Designing a nanobody against a bacterial acylphosphatase

Target, bacterial acylphosphatase: MVENIKTYKVLLSGRVQGVGFRYFAESVAGKYSVKGYVKNTPVGKVEILCQGEEEEVVAFMDEVRKGPAFSVITGMVNQEVLDNKIYNSFEIKY

Starting nanobody, numbered sequentially along the chain: QVQLVESGGGLVQAGGSLRLSCAASGFTVSNNNMYWYRQAPGKEREWVAAIYWDGDSTRYADSVKGRFTISRDNAKNTVYLQMNSLKPEDTAVYYCNVRIRIGKYDYEKYWGQGTQVTVSA

The two are predicted to dock like this:
């Protein structure tokens, strides 16, 4: 395998909705060339799927853990996804 | 044509220092994410350090944090890896890598031919 593409699903808890988190995540994704999506969940969390080179995905998750201004992150759960779906952009889902 | 030429490798005693250079042509280093990787004999190539286009943000593998520093000189179109406190486990061929942006989320990868670093006990 020439490429080391990894996919993680991330679930963030705390004061993470209504604080610009989805736009923050998109900005960070552009910096690290990470693809996937971000969405608010019905239970008040933020779900991110991030796909890219392993070192970029790690960088993305580390920066996202800081959160935007006015956010308070009380939990962050990461799980590797072994699905073969390939993402072409980073989408904000509603 | 995109080219990356690494230099500065050699033999050094444990505890010593080396500075690697990656001279780039065919693109501008300041506009692209630049990386150092290494590969020891019989092992997979592993990421070492990165410097990002958006203002010289840097990241390092845990095994080299505090000992290695990636930097660039935009006037010389060159990326550096300052390696201090070298250990025998740092022995490897070191590769420069660029990800040339071709879209907001898309890039093409290019590699140099590598430079050997050997750290003796």
């Amino acid at each position: 395998m020439v490429e080391n593409i990894k996919t993680y699903k991330v679930l963030l808890s705390g004061r993470v909705q209504g604080v610009g988190f989805r736009y923050f995540a998109e900005s960070v994704a552009g910096k690290y060339s990470v693809k996937g999506y971000v969405k608010n969940t019905p239970v008040g969390k933020v779900e991110i799927l991030c796909q890219g080179e392993e070192e970029e995905v790690v960088a993305f998750m580390d920066e996202v853990r800081k959160g935007p201004a006015f956010s308070v992150i009380t939990g962050m759960v990461n799980q590797e996804v072994l699905d073969n779906k390939i993402y072409n952009s980073f989408e904000i889902k509603y | 044509q995109v080219q990356l030429v690494e230099s500065g490798g050699g033999l050094v005693q444990a505890g010593g220092s080396l500075r690697l250079s990656c001279a780039a042509s065919g693109f501008t280093v300041s506009n692209n994410n630049m990386y150092w990787y290494r590969q020891a004999p019989g092992k997979e190539r592993e990421w070492v350090a990165a410097i990002y286009w958006d203002g010289d943000s840097t990241r390092y593998a845990d095994s080299v944090k505090g000992r290695f520093t990636i930097s660039r000189d935009n006037a010389k179109n060159t990326v550096y890896l300052q390696m201090n406190s070298l250990k025998p486990e740092d022995t490897a061929v070191y590769y420069c890598n660029v990800r040339i942006r071709i879209g907001k989320y898309d890039y093409e990868k290019y590699w140099g031919q590598g430079t050997q670093v050997t750290v003796s006990a």

All structures and binding outcomes here are computed predictions, with no experimental measurement behind them.

Round 1. The change is R99->N in the binder's CDR3, where the arginine packs against target E53 and forms salt bridges with E55 and E56. Applied to the starting design, our first parent, R99->N is predicted to disfavor binding strongly. The variant has no reliable docked structure. A short, neutral side chain probably cannot satisfy this cluster of glutamates.

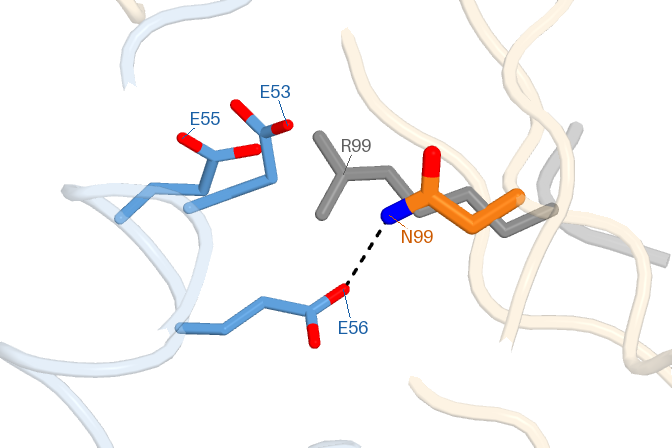
R99->N beside target E53, E55 and E56, with the old side chain in gray, the new one in orange and target residues in blue. Throughout, dashed lines are the polar contacts of just the one model drawn; a bond that most other predictions lack is treated as absent in the text.

Round 2. In N33->W + S57->E, the CDR1 asparagine only grazes target K31, while the CDR2 serine hydrogen-bonds to it. The variant is expected to lose much of its affinity. No convincing complex emerges, so we cannot tell whether the bulky ring, the added negative charge or both are responsible.

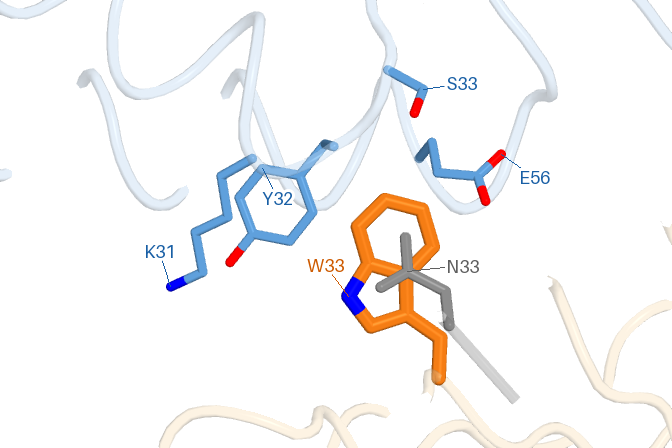
N33->W with target K31, Y32, S33 and E56.

Round 3. Next we look at Y52->F + Y107->Q. Binder Y52 in CDR2 rests against target Y32, and Y107 in CDR3 lies on target S33 and hydrogen-bonds to E53. The prediction is reduced binding. The variant's placement is uncertain, and losing either the hydroxyl at 52 or the ring at 107 could be the cause.

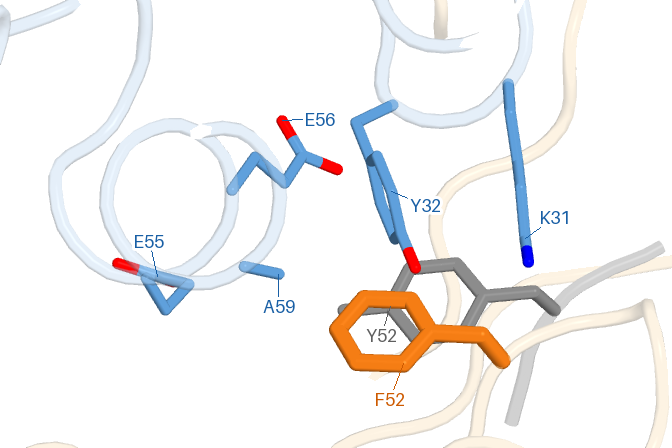
Y52->F with target K31, Y32, E55, E56 and A59.

Round 4. In D54->W + R99->K, the CDR2 aspartate packs and pairs with target K31, and the arginine engages E53, E55 and E56. With these changes included, the binder should outbind the parent by a wide margin in the predictions. W54 covers target K31 and Y32, and K99 forms salt bridges with E53 as well as E55 and E56. Binder S57 loses its hydrogen bond to K31, but R101 gains one to that residue's backbone, and K109 now pairs with target E3 and packs on E53. More buried surface and better charge pairing may both contribute. This variant becomes the parent.

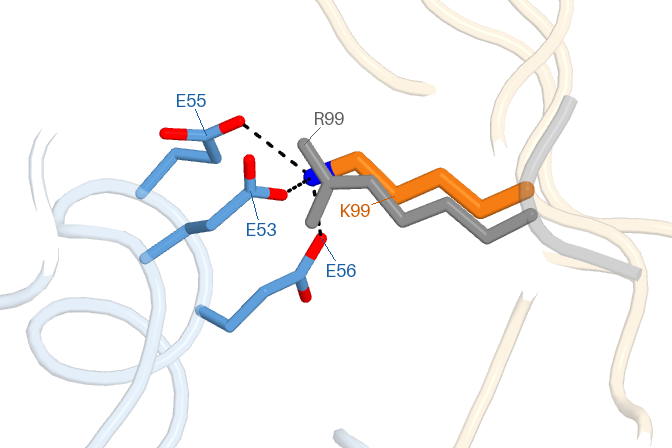
R99->K with target E53, E55 and E56.

Round 5. K99->R + R101->K + K104->A alters CDR3. Binder K99 pairs with the glutamate cluster, R101 hydrogen-bonds to the backbone of target G30 and K31, and K104 pairs with E26. For this variant, we expect weaker binding than the parent's. R99 lacks the salt bridge to E53, K101 keeps only the bond to G30, and A104 cannot pair with E26. The lost charge pairs are plausible causes, though the changes are not separated.

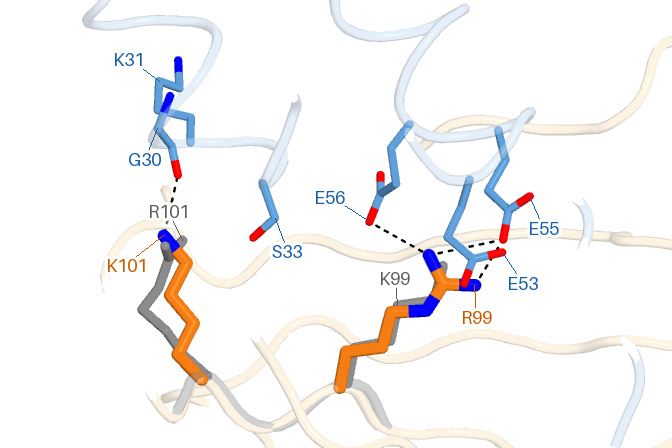
K99->R + R101->K with target G30, K31, S33, E53, E55 and E56.

Round 6. In W54->Y + R59->Y + Y107->W, binder W54 covers target K31 and Y32. R59 in CDR2 lies along V58, A59 and D62, pairing with the aspartate, and Y107 contacts S33 and E53. Our prediction is that the set weakens binding. Y54 no longer reaches Y32, Y59 has only a hydrogen bond in place of the salt bridge, and W107 bonds to S33 but leaves E53. Binder K104 also lets go of E26. New contacts elsewhere apparently do not cover these losses.

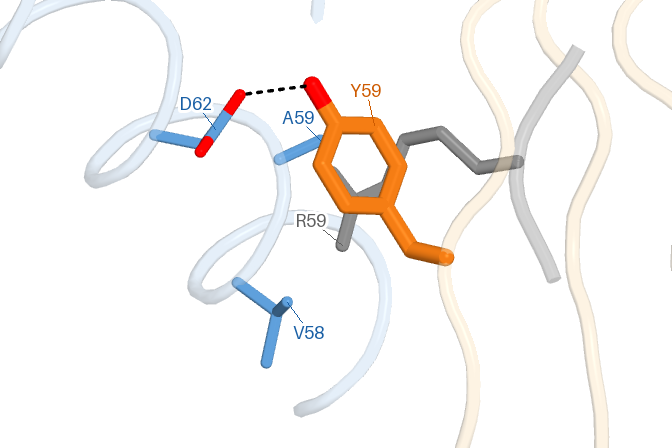
R59->Y with target V58, A59 and D62.

Round 7. W54->A + Y107->H replaces the ring on target K31 and Y32 and the ring on target S33 and E53. Applied to the parent, the pair is predicted to disfavor binding heavily. A54 barely reaches K31, and H107 only brushes S33. Both side chains are probably too small to cover these surfaces.

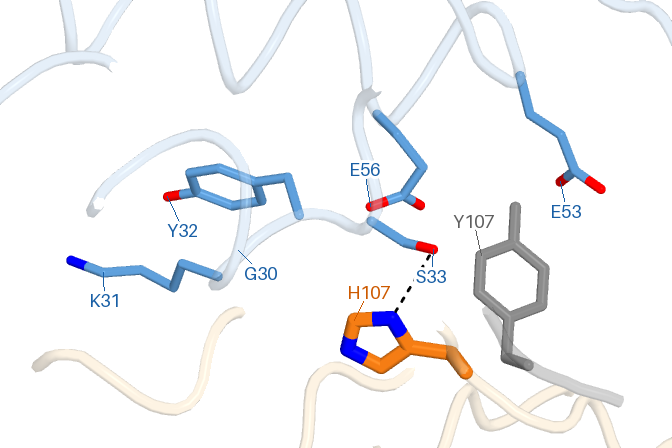
Y107->H with target G30, K31, Y32, S33, E53 and E56.

Round 8. W54->Y alone changes the ring that packs against target K31 and Y32. The variant is expected to lose a great deal of affinity. Tyrosine keeps K31 but misses Y32, and binder R101 loses its bond to the K31 backbone. The larger indole seems necessary to span both residues. The predicted drop is smaller in round 6, so the other changes there may partly compensate.

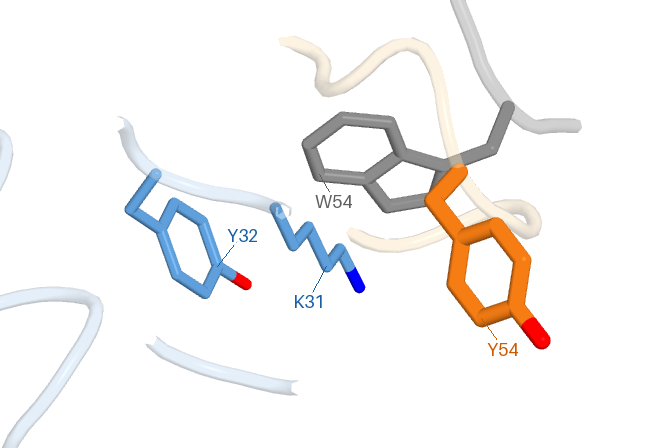
W54->Y with target K31 and Y32.

Round 9. We turn to K109->S in CDR3, where the lysine packs against and pairs with target E3 and E53. The predicted effect is sharply reduced binding. Serine makes no lasting contact, and binder K99 and R101 lose their links to E56 and the K31 backbone. The lysine probably supplies both charge complementarity and support for the rest of the loop.

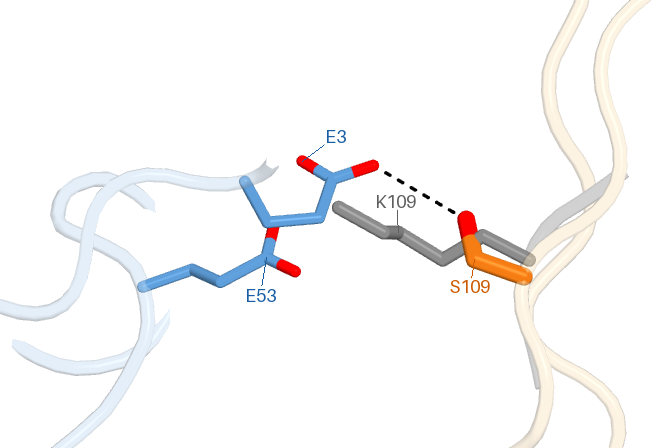
K109->S with target E3 and E53.

Round 10. Y52->F + R101->K + Y107->F involves the binder residues on target Y32, on the G30 and K31 backbone, and on S33 and E53, respectively. With this set included, the binder is predicted to fall far below the parent. No dependable binding mode is found. As in round 3, both tyrosines are replaced, which suggests that at least one matters, perhaps through the Y107 hydrogen bond to E53.

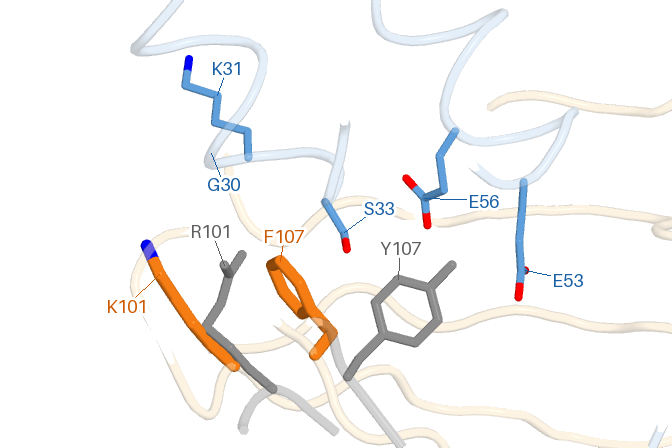
Y107->F + R101->K with target G30, K31, S33, E53 and E56.

Round 11. In Y35->F + K99->R, the CDR1 tyrosine packs against and hydrogen-bonds to target E56, and the lysine pairs with E53, E55 and E56. For this variant, we expect much weaker binding than the parent's. F35 packs on E55 and E56 without a hydrogen bond, although binder N33 picks one up. R99 again lacks the E53 salt bridge, and R101 loses its backbone bonds. Together with round 5, this hints that lysine fits the cluster better, though neither round isolates it.

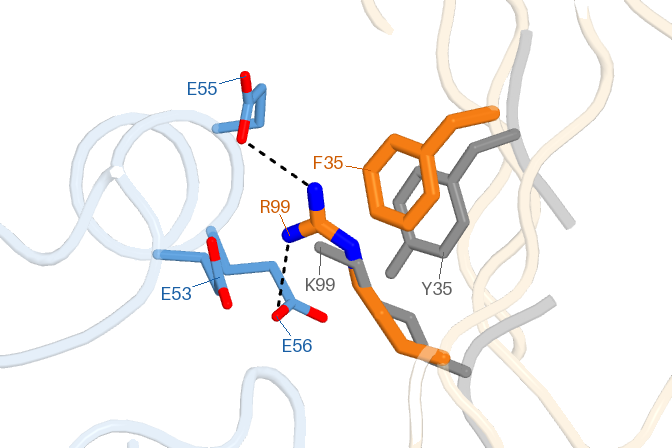
K99->R + Y35->F with target E53, E55 and E56.

Round 12. R101->K alone replaces the arginine bonded to the backbone of target G30 and K31. Our prediction is that it strengthens binding. Lysine keeps the bond to G30 and trades K31 for S33, so its compact charged tip may suit this polar site better. The losses in rounds 5 and 10 therefore probably come from the accompanying changes. This variant becomes the parent.

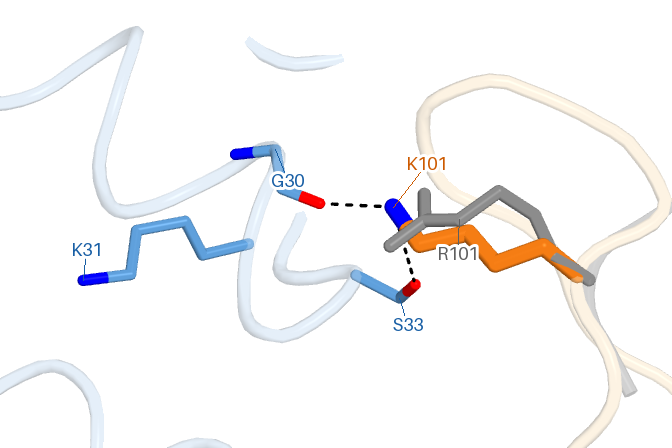
R101->K with target G30, K31 and S33.

Round 13. In N33->G + R59->A + D106->S, binder N33 grazes target K31, R59 lies on V58 and A59 and pairs with D62, and D106 in CDR3 pairs with K35. Applied to the parent, the set is predicted to disfavor binding strongly. G33 and S106 make no stable contact, and the alanine reaches only target A59. Binder K104 and Y105 also lose their bonds to E26. Removing salt bridges on both flanks probably loosens the whole interface.

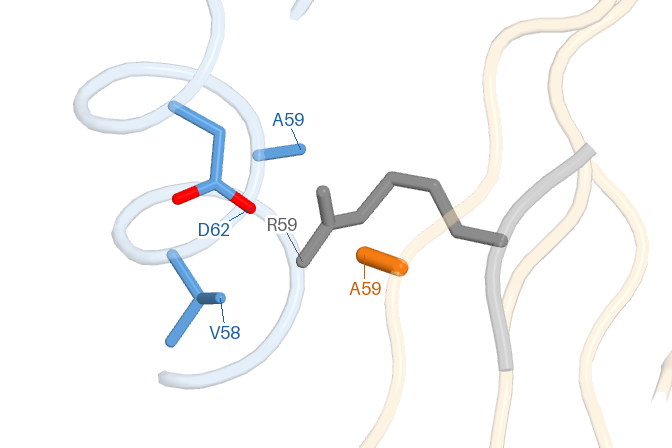
R59->A with target V58, A59 and D62.

Round 14. In N33->Q + Y35->N + K104->R, binder N33 sits lightly against target K31, Y35 packs on and bonds to E56, and K104 pairs with E26. The variant is expected to gain affinity. N35 has no steady contact, but the longer Q33 takes over the hydrogen bond to E56, against which K99 now also packs. R104 keeps the E26 salt bridge and adds packing on G30. The rearrangement around E56 or the added packing could explain the gain. All three changes pass into the new parent.

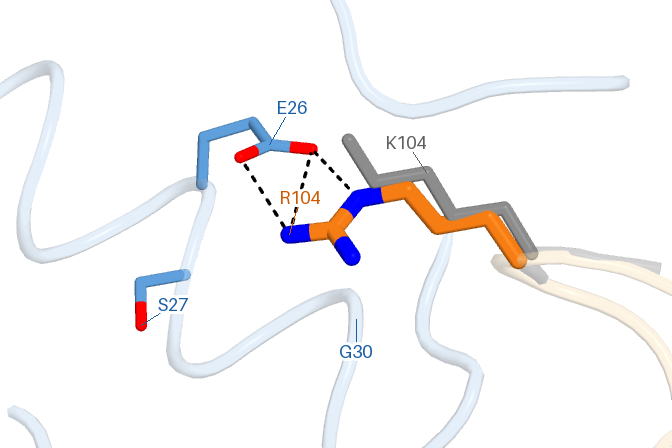
K104->R with target E26, S27 and G30.

Round 15. Now we look at I102->T, at a CDR3 position with no consistent target contact. The prediction is essentially no effect on binding. Threonine also stays clear of the target, which probably explains the indifference. The parent keeps I102.

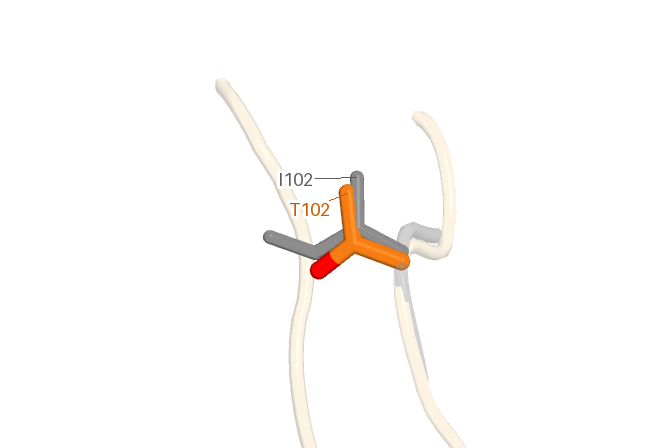
I102->T, with no target residue close enough to be drawn.

Round 16. In Q33->Y + N35->Y + R104->S, binder Q33 bonds to target E56, N35 makes no stable contact, and R104 engages E26 and G30. With these changes included, the binder is predicted to underperform the parent badly. It cannot be placed with confidence. Tyrosine at 35 is tolerated in earlier parents, so crowding by Y33 or loss of the E26 salt bridge is the likelier cause.

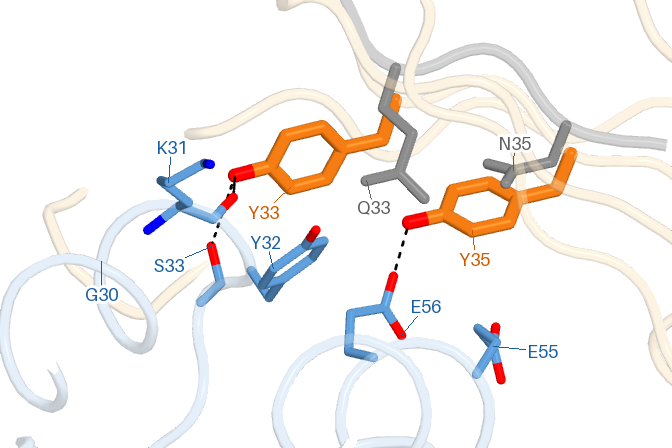
Q33->Y + N35->Y with target G30, K31, Y32, S33, E55 and E56.

Round 17. Y105->H alters a CDR3 tyrosine that nestles among target A29, G30, K35, S89 and F90 and hydrogen-bonds to E26 and the F90 backbone. For this variant, we expect weaker binding than the parent's. Histidine keeps the hydrogen bonds and most of the packing, but loses G30. The smaller, more polar ring probably fills the site less well.

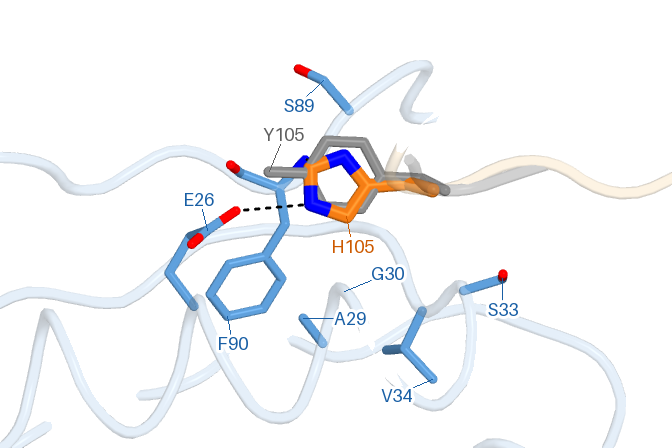
Y105->H with target E26, A29, G30, S33, V34, S89 and F90.

Round 18. R59->K replaces the arginine that lies along target V58 and A59 and pairs with D62. Our prediction is that it weakens binding greatly. Lysine only skims Y32, A59 and D62, and the salt bridge is gone. Positive charge alone is apparently insufficient here, and arginine's reach and flat guanidinium group seem to matter.

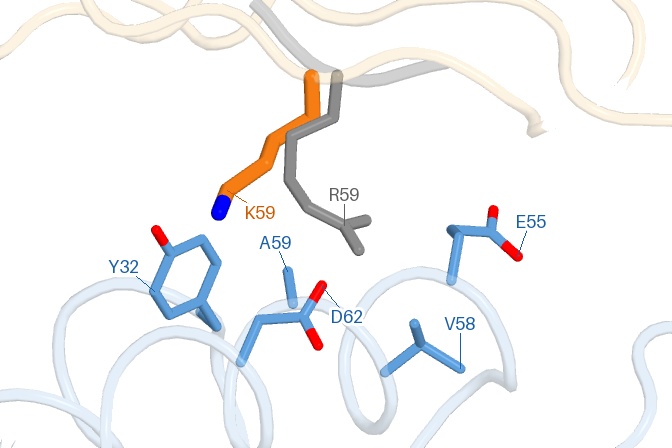
R59->K with target Y32, E55, V58, A59 and D62.

Round 19. In W54->D + K99->L + K109->R, binder W54 covers target K31 and Y32, K99 pairs with the glutamate cluster, and K109 packs and pairs with E53. Applied to the parent, the set is predicted to disfavor binding severely. No trustworthy complex results. Losing the indole and putting a hydrophobic residue among carboxylates are both likely costs, and the effect of R109 cannot be separated.

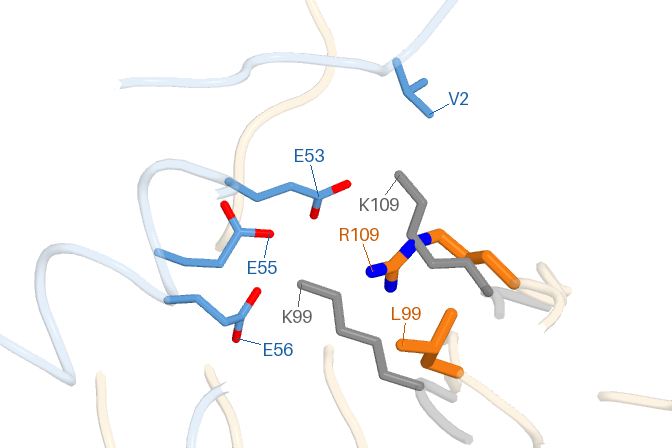
K99->L + K109->R, laid onto the parent's pose, with target V2, E53, E55 and E56.

The best design is the parent from round 14, carrying N33->Q + Y35->N + D54->W + R99->K + R101->K + K104->R. It has a confidently modelled interface and is predicted to bind far better than the start.

Final sequence: QVQLVESGGGLVQAGGSLRLSCAASGFTVSNNQMNWYRQAPGKEREWVAAIYWWGDSTRYADSVKGRFTISRDNAKNTVYLQMNSLKPEDTAVYYCNVKIKIGRYDYEKYWGQGTQVTVSA

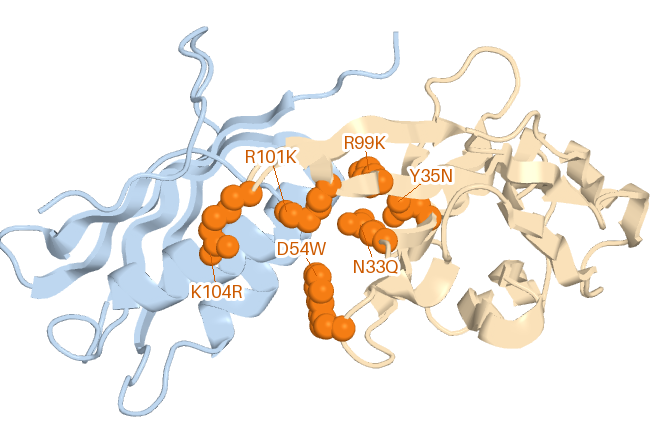
The final complex, with the target in pale blue, the binder in pale orange and the side chains that differ from the start as orange spheres.

The predictions favor a binder that meets the target's acidic patch at E53, E55 and E56 with lysines at 99 and 109. Hydrogen bonds from binder Q33, Y107 and framework Y37 surround these charges, and framework W47 packs on E55. On the flanks, they favor arginine at binder 59 for target D62 and a positive residue at 104 for E26, with D106 retained opposite K35.

They also favor large aromatic side chains: tryptophan at binder 54 across target K31 and Y32, and tyrosine at 105 between A29, G30 and F90. Tyrosines at 52 and 107 are best kept, although neither is tested alone. Lysine at 101 suits the target's G30 backbone and S33, while position 102 tolerates threonine.

The changes to avoid, by these predictions, are neutralizing 99 or 109, shrinking the rings at 54 or 105, and replacing R59. Bulky rings at 33 appear only in combinations that fare poorly. Lysine and arginine need to be judged site by site, since the same exchange is predicted to help at 101 and to hurt greatly at 59.